# Fitting a minibinder to the helices and loops of an endonuclease-like domain

A protein surface that mixes nonpolar side chains with charged groups and exposed backbone poses a chemical problem: a binder must displace water from it while leaving the polar groups with partners. Such a surface, formed mainly by helices and loops, was the site on a PD-(D/E)XK endonuclease-like domain-containing protein from Bacteroidota. Every structure here was computed, and every verdict on binding was drawn from those models without any measurement.

Target sequence: MDHPSWIFSKTSYMRGRQCLKMLYLFHHKRELIPTLPKKQDAVLKKGFGFEKQVQKNLFPKGFNMRSLLGNAYSEYHPHTQRILAAEKQVTLFEAGIISQQVLVLVDVLRQNEDGTLDIFEIKNSFHLKSNFLWDAGLQYFVCKSYLGPKLNGFNLVLKGHNQPFKVIDITPQLEKRLAEVQQDLELLASVIKEDKEPDVAMGKHCSVPYSCGFIGYCKGLKTKK

Starting minibinder, 63 residues: MNNEVFFKLSKEEQDNALKFLLRIARKEGGDEEEFKKKFQKALKLYDNGEHEKAIKEYKELLK

In silico complex, binder last:
């Protein structure tokens, strides 16, 4: 079976929104990517997590696609399709969808008995933040493109103050962003395709919202005399 | 493809994964008993310390 290919992930889309040069360097100059160990933060968080609490309490029958596939990301979409075709009703964690040259792994994909699907994105936060809407906006764009009218809604699961969880239907907010997401992807694809590094000055965007791994490279482009 | 994560799952989680693989096999006209035998073979290989062989057998099951 031929597997679909993709250019973008959620991570690379968010990099490009933050800085076109960061996306270019990540794609074209991989040798500049830091080899810093990532396991220190991951080790501290492996034994406990808000996402696991949500899975256990809100989706106890959910099946985690990572249990089957590990780091074989090209397999997520095909196996997600095969499970959805074989089951009337199922809840999947880290379900893969490839569309519009983007791979997304959605936190929760629930297929209802009537064949409609709901998506739930889990954020370890008490509050909705604007970067959550762009992250989810990409996912919604990709999933709507593939699932079409079967996609019933896109929800955000947050921390609650008097309850362990708060579930918010953010579909209307994401609908408002679809045109800009599409425009972003077209721009980002053109940046990756061109053989010219974007001319982006250093600034606050080098650390907000995400740390940029190319700060040393960008500082080195300026030569003191 | 490297999915050693599967072999470190609990027996219950492995059995749940087998359930989904068998339902896919049924939907696609595959031999469910052959899938089950190959699945158990991969588990035995891993338990016997033949990890690379077990991972290879598991990869074939996913096709």
């Amino acid at each position: 079976m031929d597997h679909p290919s993709w250019i973008f992930s959620k991570t690379s889309y968010m990099r490009g929104r933050q800085c076109l040069k960061m996306l270019y360097l990540f794609h074209h100059k991989r040798e500049l990517i830091p080899t810093l160990p990532k396991k220190q933060d991951a080790v501290l968080k492996k034994g406990f997590g808000f996402e696991k609490q949500v899975q256990k309490n809100l989706f106890p029958k959910g099946f985690n696609m990572r249990s089957l596939l590990g780091n074989a990301y090209s397999e997520y979409h095909p196996h997600t399709q095969r499970i959805l075709a074989a089951e009337k009703q199922v809840t999947l964690f880290e379900a893969g969808i490839i569309s519009q040259q983007v791979l997304v792994l959605v936190d929760v994909l629930r297929q209802n008995e009537d064949g409609t699907l709901d998506i739930f994105e889990i954020k370890n936060s008490f509050h909705l933040k604007s970067n959550f809407l762009w992250d989810a906006g990409l996912q919604y764009f990709v999933c709507k493109s593939y699932l079409g009218p079967k996609l019933n809604g896109f929800n955000l699961v947050l921390k609650g103050h008097n309850q362990p969880f708060k579930v918010i239907d953010i579909t209307p907010q994401l609908e408002k962003r679809l045109a800009e997401v599409q425009q972003d992807l077209e721009l980002l694809a053109s940046v990756i395709k061109e053989d010219k590094e974007p001319d982006v000055a250093m600034g606050k965007h080098c650390s907000v919202p995400y740390s940029c791994g190319f700060i040393g490279y960008c500082k080195g482009l300026k030569t003191k005399k | 493809m490297n999915n050693e994560v599967f072999f470190k799952l609990s027996k219950e989680e492995q059995d749940n994964a087998l359930k989904f693989l068998l339902r896919i096999a049924r939907k696609e006209g595959g031999d469910e008993e052959e899938f089950k035998k190959k699945f158990q073979k991969a588990l035995k290989l891993y338990d016997n310390g033949e990890h690379e062989k077990a991972i290879k057998e598991y990869k074939e099951l996913l096709k």

Each mutant was made from the incumbent, the best design up to that point, and compared with it. All replacements were in the binder.

## The rim of the interface

Against the starting design, L9T was predicted to bind worse. The binder's L9, in a loop, had rested on target S67, whereas threonine made no lasting contact, and binder F20 and R23 stopped packing against target E87. These more distant losses may have mattered as much as the local one.

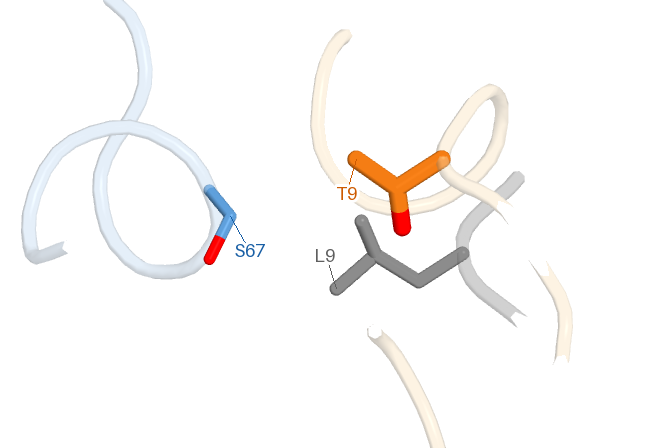
L9T beside target S67, with the old side chain in gray, the new one in orange and target residues in blue. Dashes in these pictures mark polar contacts in a single prediction; the discussion ignores those that don't recur across predictions.

In the K27N mutant, predicted recognition of the target was better. Lysine and asparagine both packed from helix 2 against target A86, and binder V5 gained a contact with target G70. A shorter, neutral side chain may have suited a spot near the positive R82 of the target, although the contacts did not establish this. K27N became the incumbent.

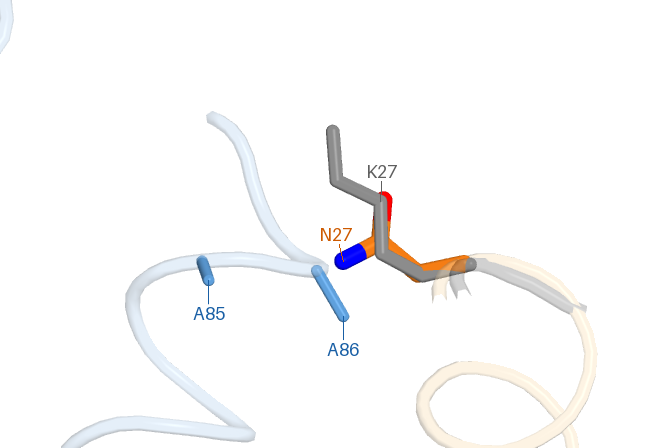
K27N with target A85 and A86.

With N16W+N27K in place, the binder appeared in prediction to fall far below the incumbent, and no reliable complex was modelled. Binder N16 had only grazed target F63. Since N27K merely restored the starting residue, the bulky tryptophan was the likelier cause.

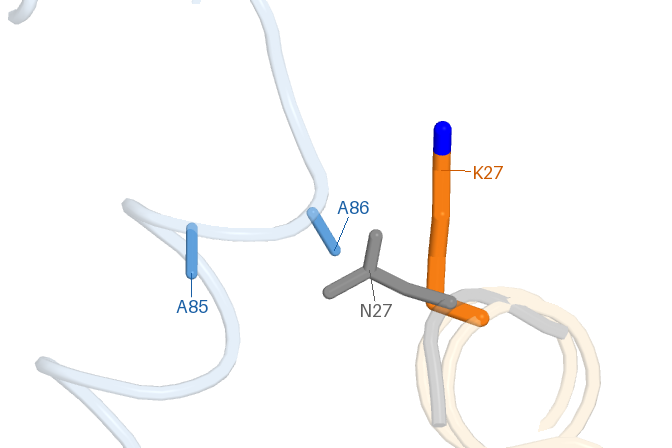
N27K with target A85 and A86.

## Helix 2 and the amino-terminal segment

Predicted binding by V5Q+I24R trailed far behind that of the incumbent. Binder I24 had packed against target R82 and I83. Arginine formed a hydrogen bond to target H79, but gave up I83 and brought a positive charge close to R82, while the backbone of binder L62 lost its own bond to H79. Glutamine at position 5 only brushed target R66 and G70. Charge repulsion was a plausible cause, though the replacements were not separated.

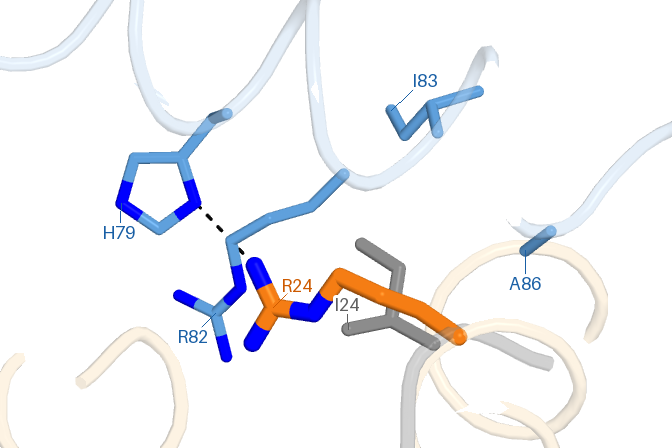
I24R among target H79, R82, I83 and A86.

The models suggested that N16W+I24N left affinity much lower. No dependable pose emerged, so there were no new contacts to read. Asparagine removed nonpolar surface that had faced target R82 and I83, but the tryptophan, already under suspicion, could equally have been responsible.

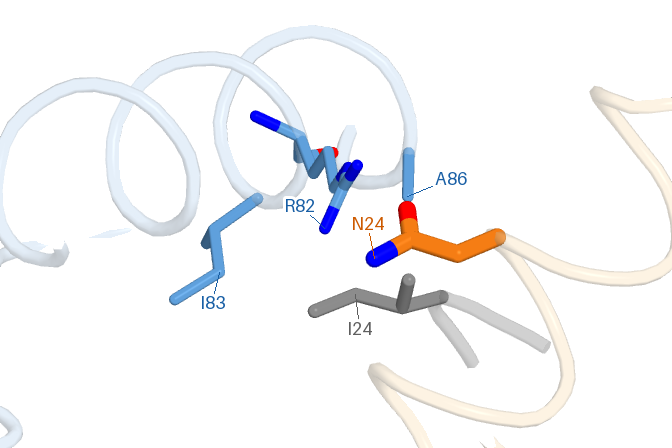
I24N with target R82, I83 and A86.

Bearing L21K, the binder was expected to hold the target far less strongly. Leucine had packed against target L68; lysine instead hydrogen-bonded to target H79 and placed its charge near R82. Binder A17 and L62 picked up contact with L68, but binder F20 lost target V90, and L62 lost its backbone bond to R82. This single replacement suggested that a new hydrogen bond could not repay lost nonpolar packing and an approach between like charges.

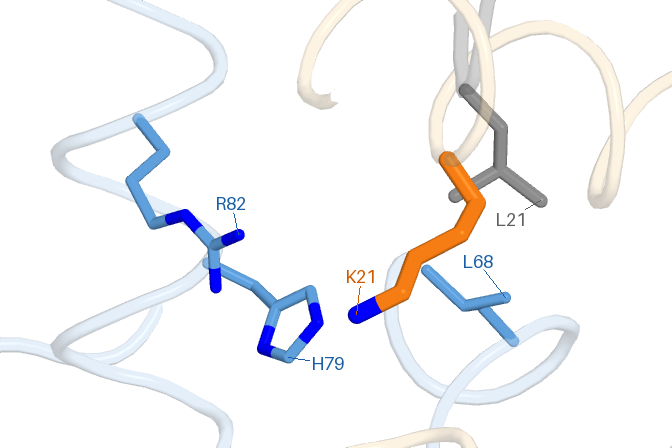
L21K with target L68, H79 and R82.

Set against the incumbent, V5I+N27K was computed to be worse. Binder position 5, in helix 1, left target G70 for V43 and L44, while lysine kept the contact with A86 and binder L62 gained target L68. Undoing the favorable K27N could have explained the decline, so the effect of isoleucine remained uncertain.

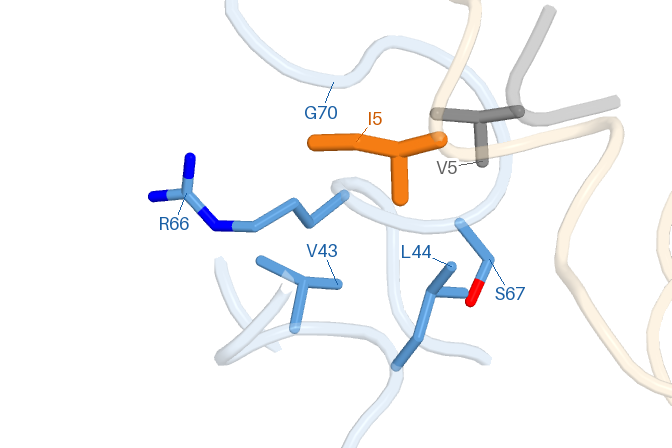
V5I with target V43, L44, R66, S67 and G70.

In the A17Q+E28W mutant, predicted recognition was much poorer, and the binder could not be placed with confidence. Binder A17 had lain against target F63, and E28 had formed a salt bridge with target R82. Either a longer, polar side chain against the aromatic ring or the loss of the ion pair might have been enough.

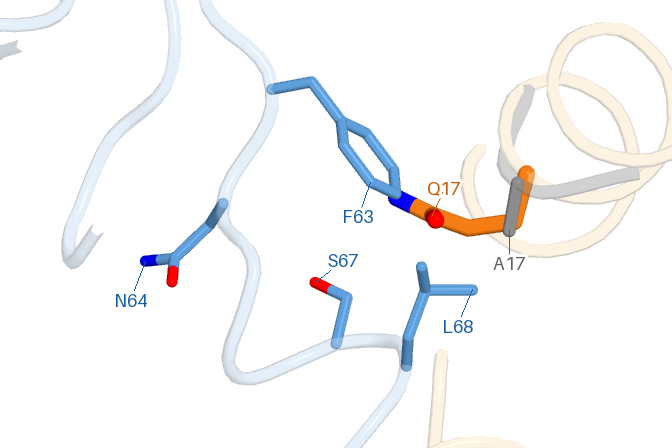
A17Q, laid onto the earlier design's pose, with target F63, N64, S67 and L68.

With M1V+I24Q in place, the modelled binder greatly underperformed the incumbent and adopted a different pose. Neither new residue held a steady contact. Binder M1 had only skimmed target L69, N71 and A72, so the loss of isoleucine packing on R82 and I83 seemed the more probable cause.

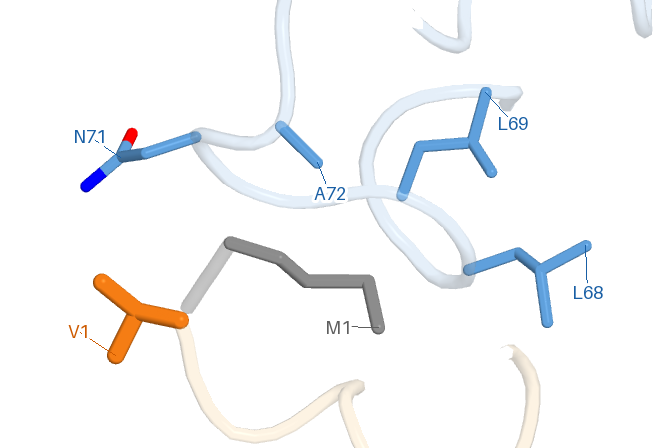
M1V with target L68, L69, N71 and A72.

## The surface around target F63 and L68

Predicted binding by F20V resembled that of the incumbent. Phenylalanine had spanned target F63, I83, E87 and V90, whereas valine reached only F63 and I83. Binder N3 gained a hydrogen bond to the backbone of target L69, and binder L62 gained packing on L68. Either the outer contacts of the ring were dispensable or these gains offset them. The incumbent was retained.

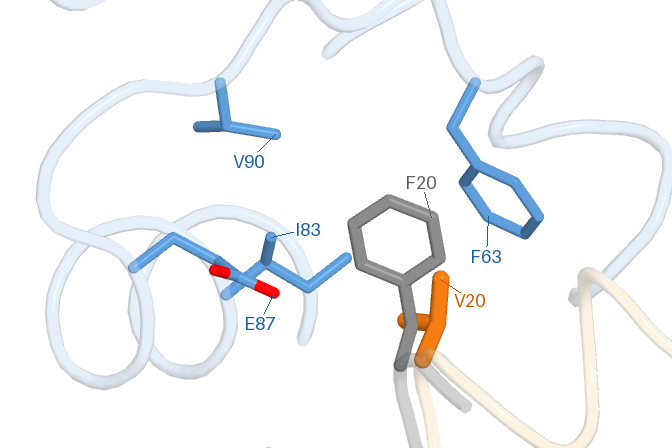
F20V with target F63, I83, E87 and V90.

F20Y+L21Y appeared to leave the computed affinity much lower. Tyrosine at position 20 preserved the contacts of phenylalanine, but tyrosine at 21 abandoned target L68 for H79, although binder L62 gained contact with L68. As with lysine, position 21 had lost its leucine partner, which suggested that the ring fitted poorly there.

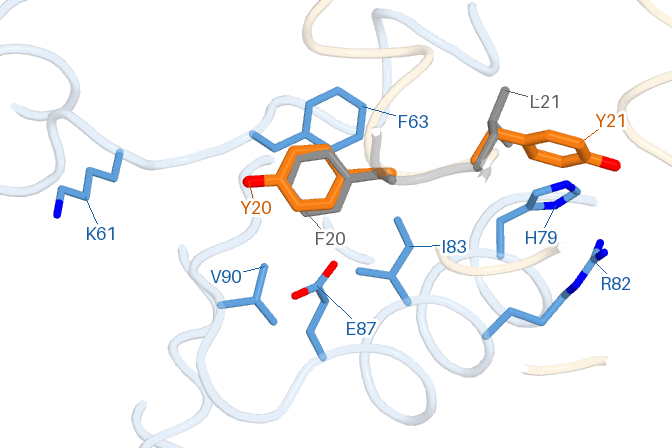
F20Y+L21Y with target K61, F63, H79, R82, I83, E87 and V90.

Carrying L62I, the binder was predicted to bind less strongly. At the end of helix 4, leucine had packed on target L69 while its backbone hydrogen-bonded to H79 and R82. Isoleucine kept only the bond to H79. Branching close to the main chain may have disturbed the way this helix end was presented.

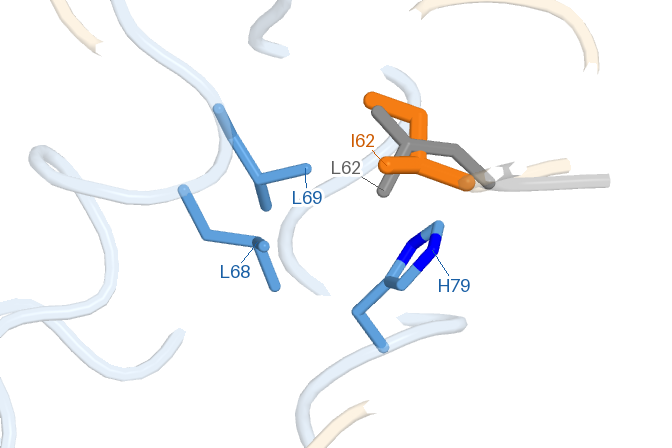
L62I with target L68, L69 and H79.

Compared with the incumbent, A17V+F20Y was predicted to be better. Valine kept alanine's contact with target F63 and extended it to S67 and L68. Tyrosine again matched the contacts of phenylalanine, and binder L62 gained target L68. Valine plausibly filled spare room, although neither replacement was tested alone. Both passed into the new incumbent, which strengthened the case against L21Y in the earlier pair.

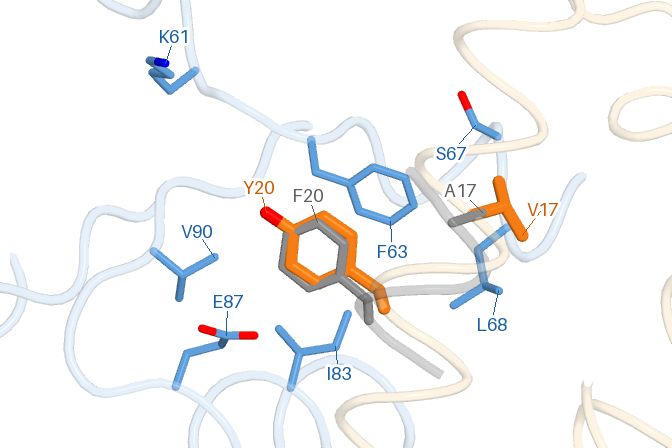
A17V+F20Y with target K61, F63, S67, L68, I83, E87 and V90.

## The central patch and its flanks

In the R26K mutant, predicted recognition was intact. Neither side chain at this helix 2 position made steady contact with the target, and the charge was conserved, so little change was to be expected. The replacement was not kept.

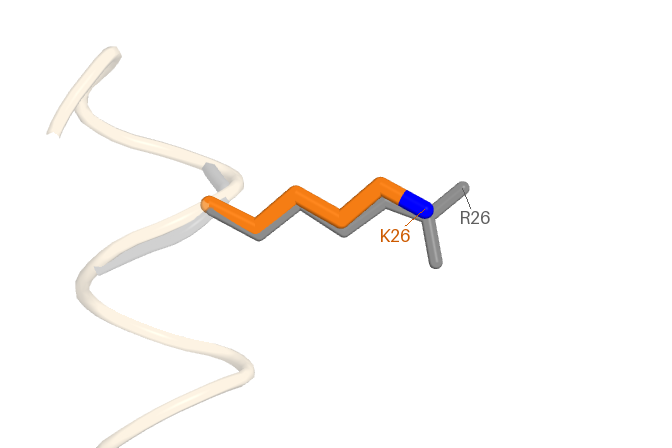
R26K, with no target residue near enough to be drawn.

With V5I+V17I in place, the binder appeared in the models to be far inferior to the incumbent. The pose shifted, and neither isoleucine kept a steady contact where the valines had touched target G70 and the patch of F63, S67 and L68. Binder L21 also lost target L68, and binder L62 lost L69. An extra carbon may have overfilled position 17, but V5I had appeared in a weaker mutant before and could have shared the blame.

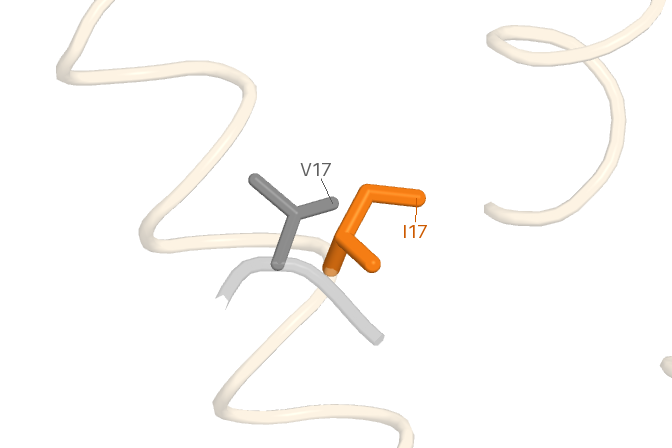
V17I, with the old binder laid onto the new pose and no target residue near enough to be drawn.

Predicted binding by N3Y+L21I surpassed that of the incumbent. Binder N3 had only brushed the target from L69 to A72, whereas tyrosine packed against L69 and A72, and the neighboring binder N2 formed a backbone-to-backbone hydrogen bond with target N71. Isoleucine preserved the contact with target L68, though binder L62 lost L69. The ring may have steadied the amino-terminal loop, but its contribution was not isolated. Both replacements were carried forward.

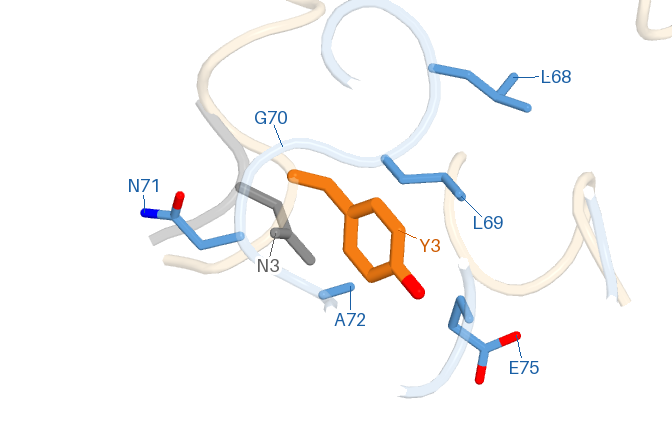
N3Y with target L68, L69, G70, N71, A72 and E75.

L9A seemed to leave predicted affinity where it was, and was not adopted. Alanine gave up target S67, while binder N16 gained packing on target F63. Threonine had lost the same contact in an earlier background and fared worse, so the S67 contact alone could not explain both results.

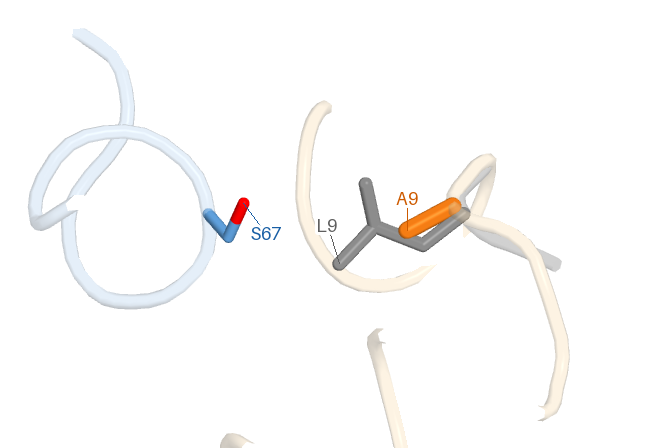
L9A with target S67.

Bearing N27M+Y58L, the binder was predicted to bind far less strongly, and no trustworthy pose was found. Binder N27 had packed on target A86, and Y58, in helix 4, had hydrogen-bonded to the backbone of target L68. A leucine side chain cannot make that bond, which offered a likely explanation, though methionine was not excluded.

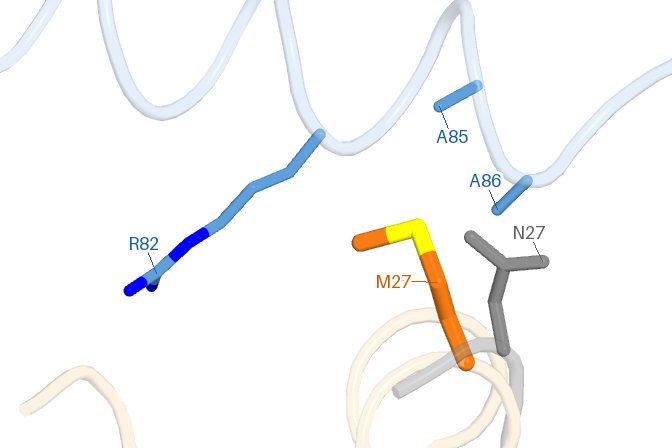
N27M with target R82, A85 and A86.

## The assembled interface

The best design combined N3Y+A17V+F20Y+L21I+K27N. It was predicted to bind far better than the starting design, with a confidently modelled interface.

Final sequence: MNYEVFFKLSKEEQDNVLKYILRIARNEGGDEEEFKKKFQKALKLYDNGEHEKAIKEYKELLK

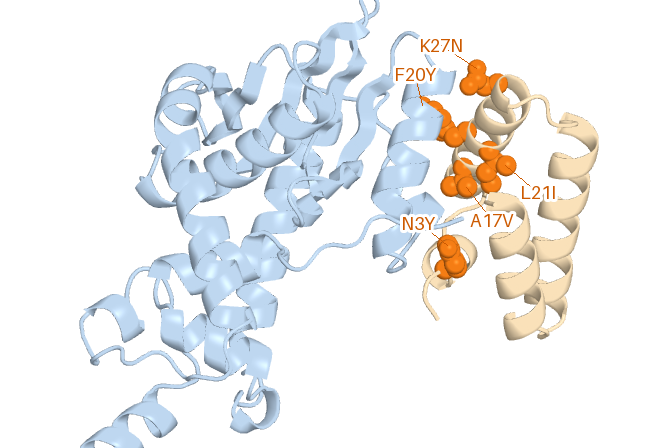
The final complex, with the target in pale blue, the binder in pale orange and side chains that differ from the start as orange spheres.

The predictions favored a nonpolar face on helix 2 covering target F63, L68 and I83: valine at binder position 17, leucine or isoleucine at 21, and isoleucine at 24. Position 20 accepted an aromatic ring or valine. At the margins, they favored asparagine over lysine at 27 and, together with L21I, tyrosine at 3 against target L69 and A72.

The favored designs also retained the salt bridges from binder R23 to target E87 and from binder E28 to target R82, the hydrogen bond from binder Y58 to the target L68 backbone, and leucine at 62 with its backbone bonded to target H79 and R82. Positions 9 and 26 tolerated alanine and lysine, respectively.

The clearest thing to avoid was a positive side chain directed toward target R82 from position 21 or 24. On the weaker evidence of paired replacements, the predictions also disfavored polar residues at 24, tyrosine at 21, tryptophan at 16, side chains larger than valine at 5 or 17, and removal of E28 or Y58.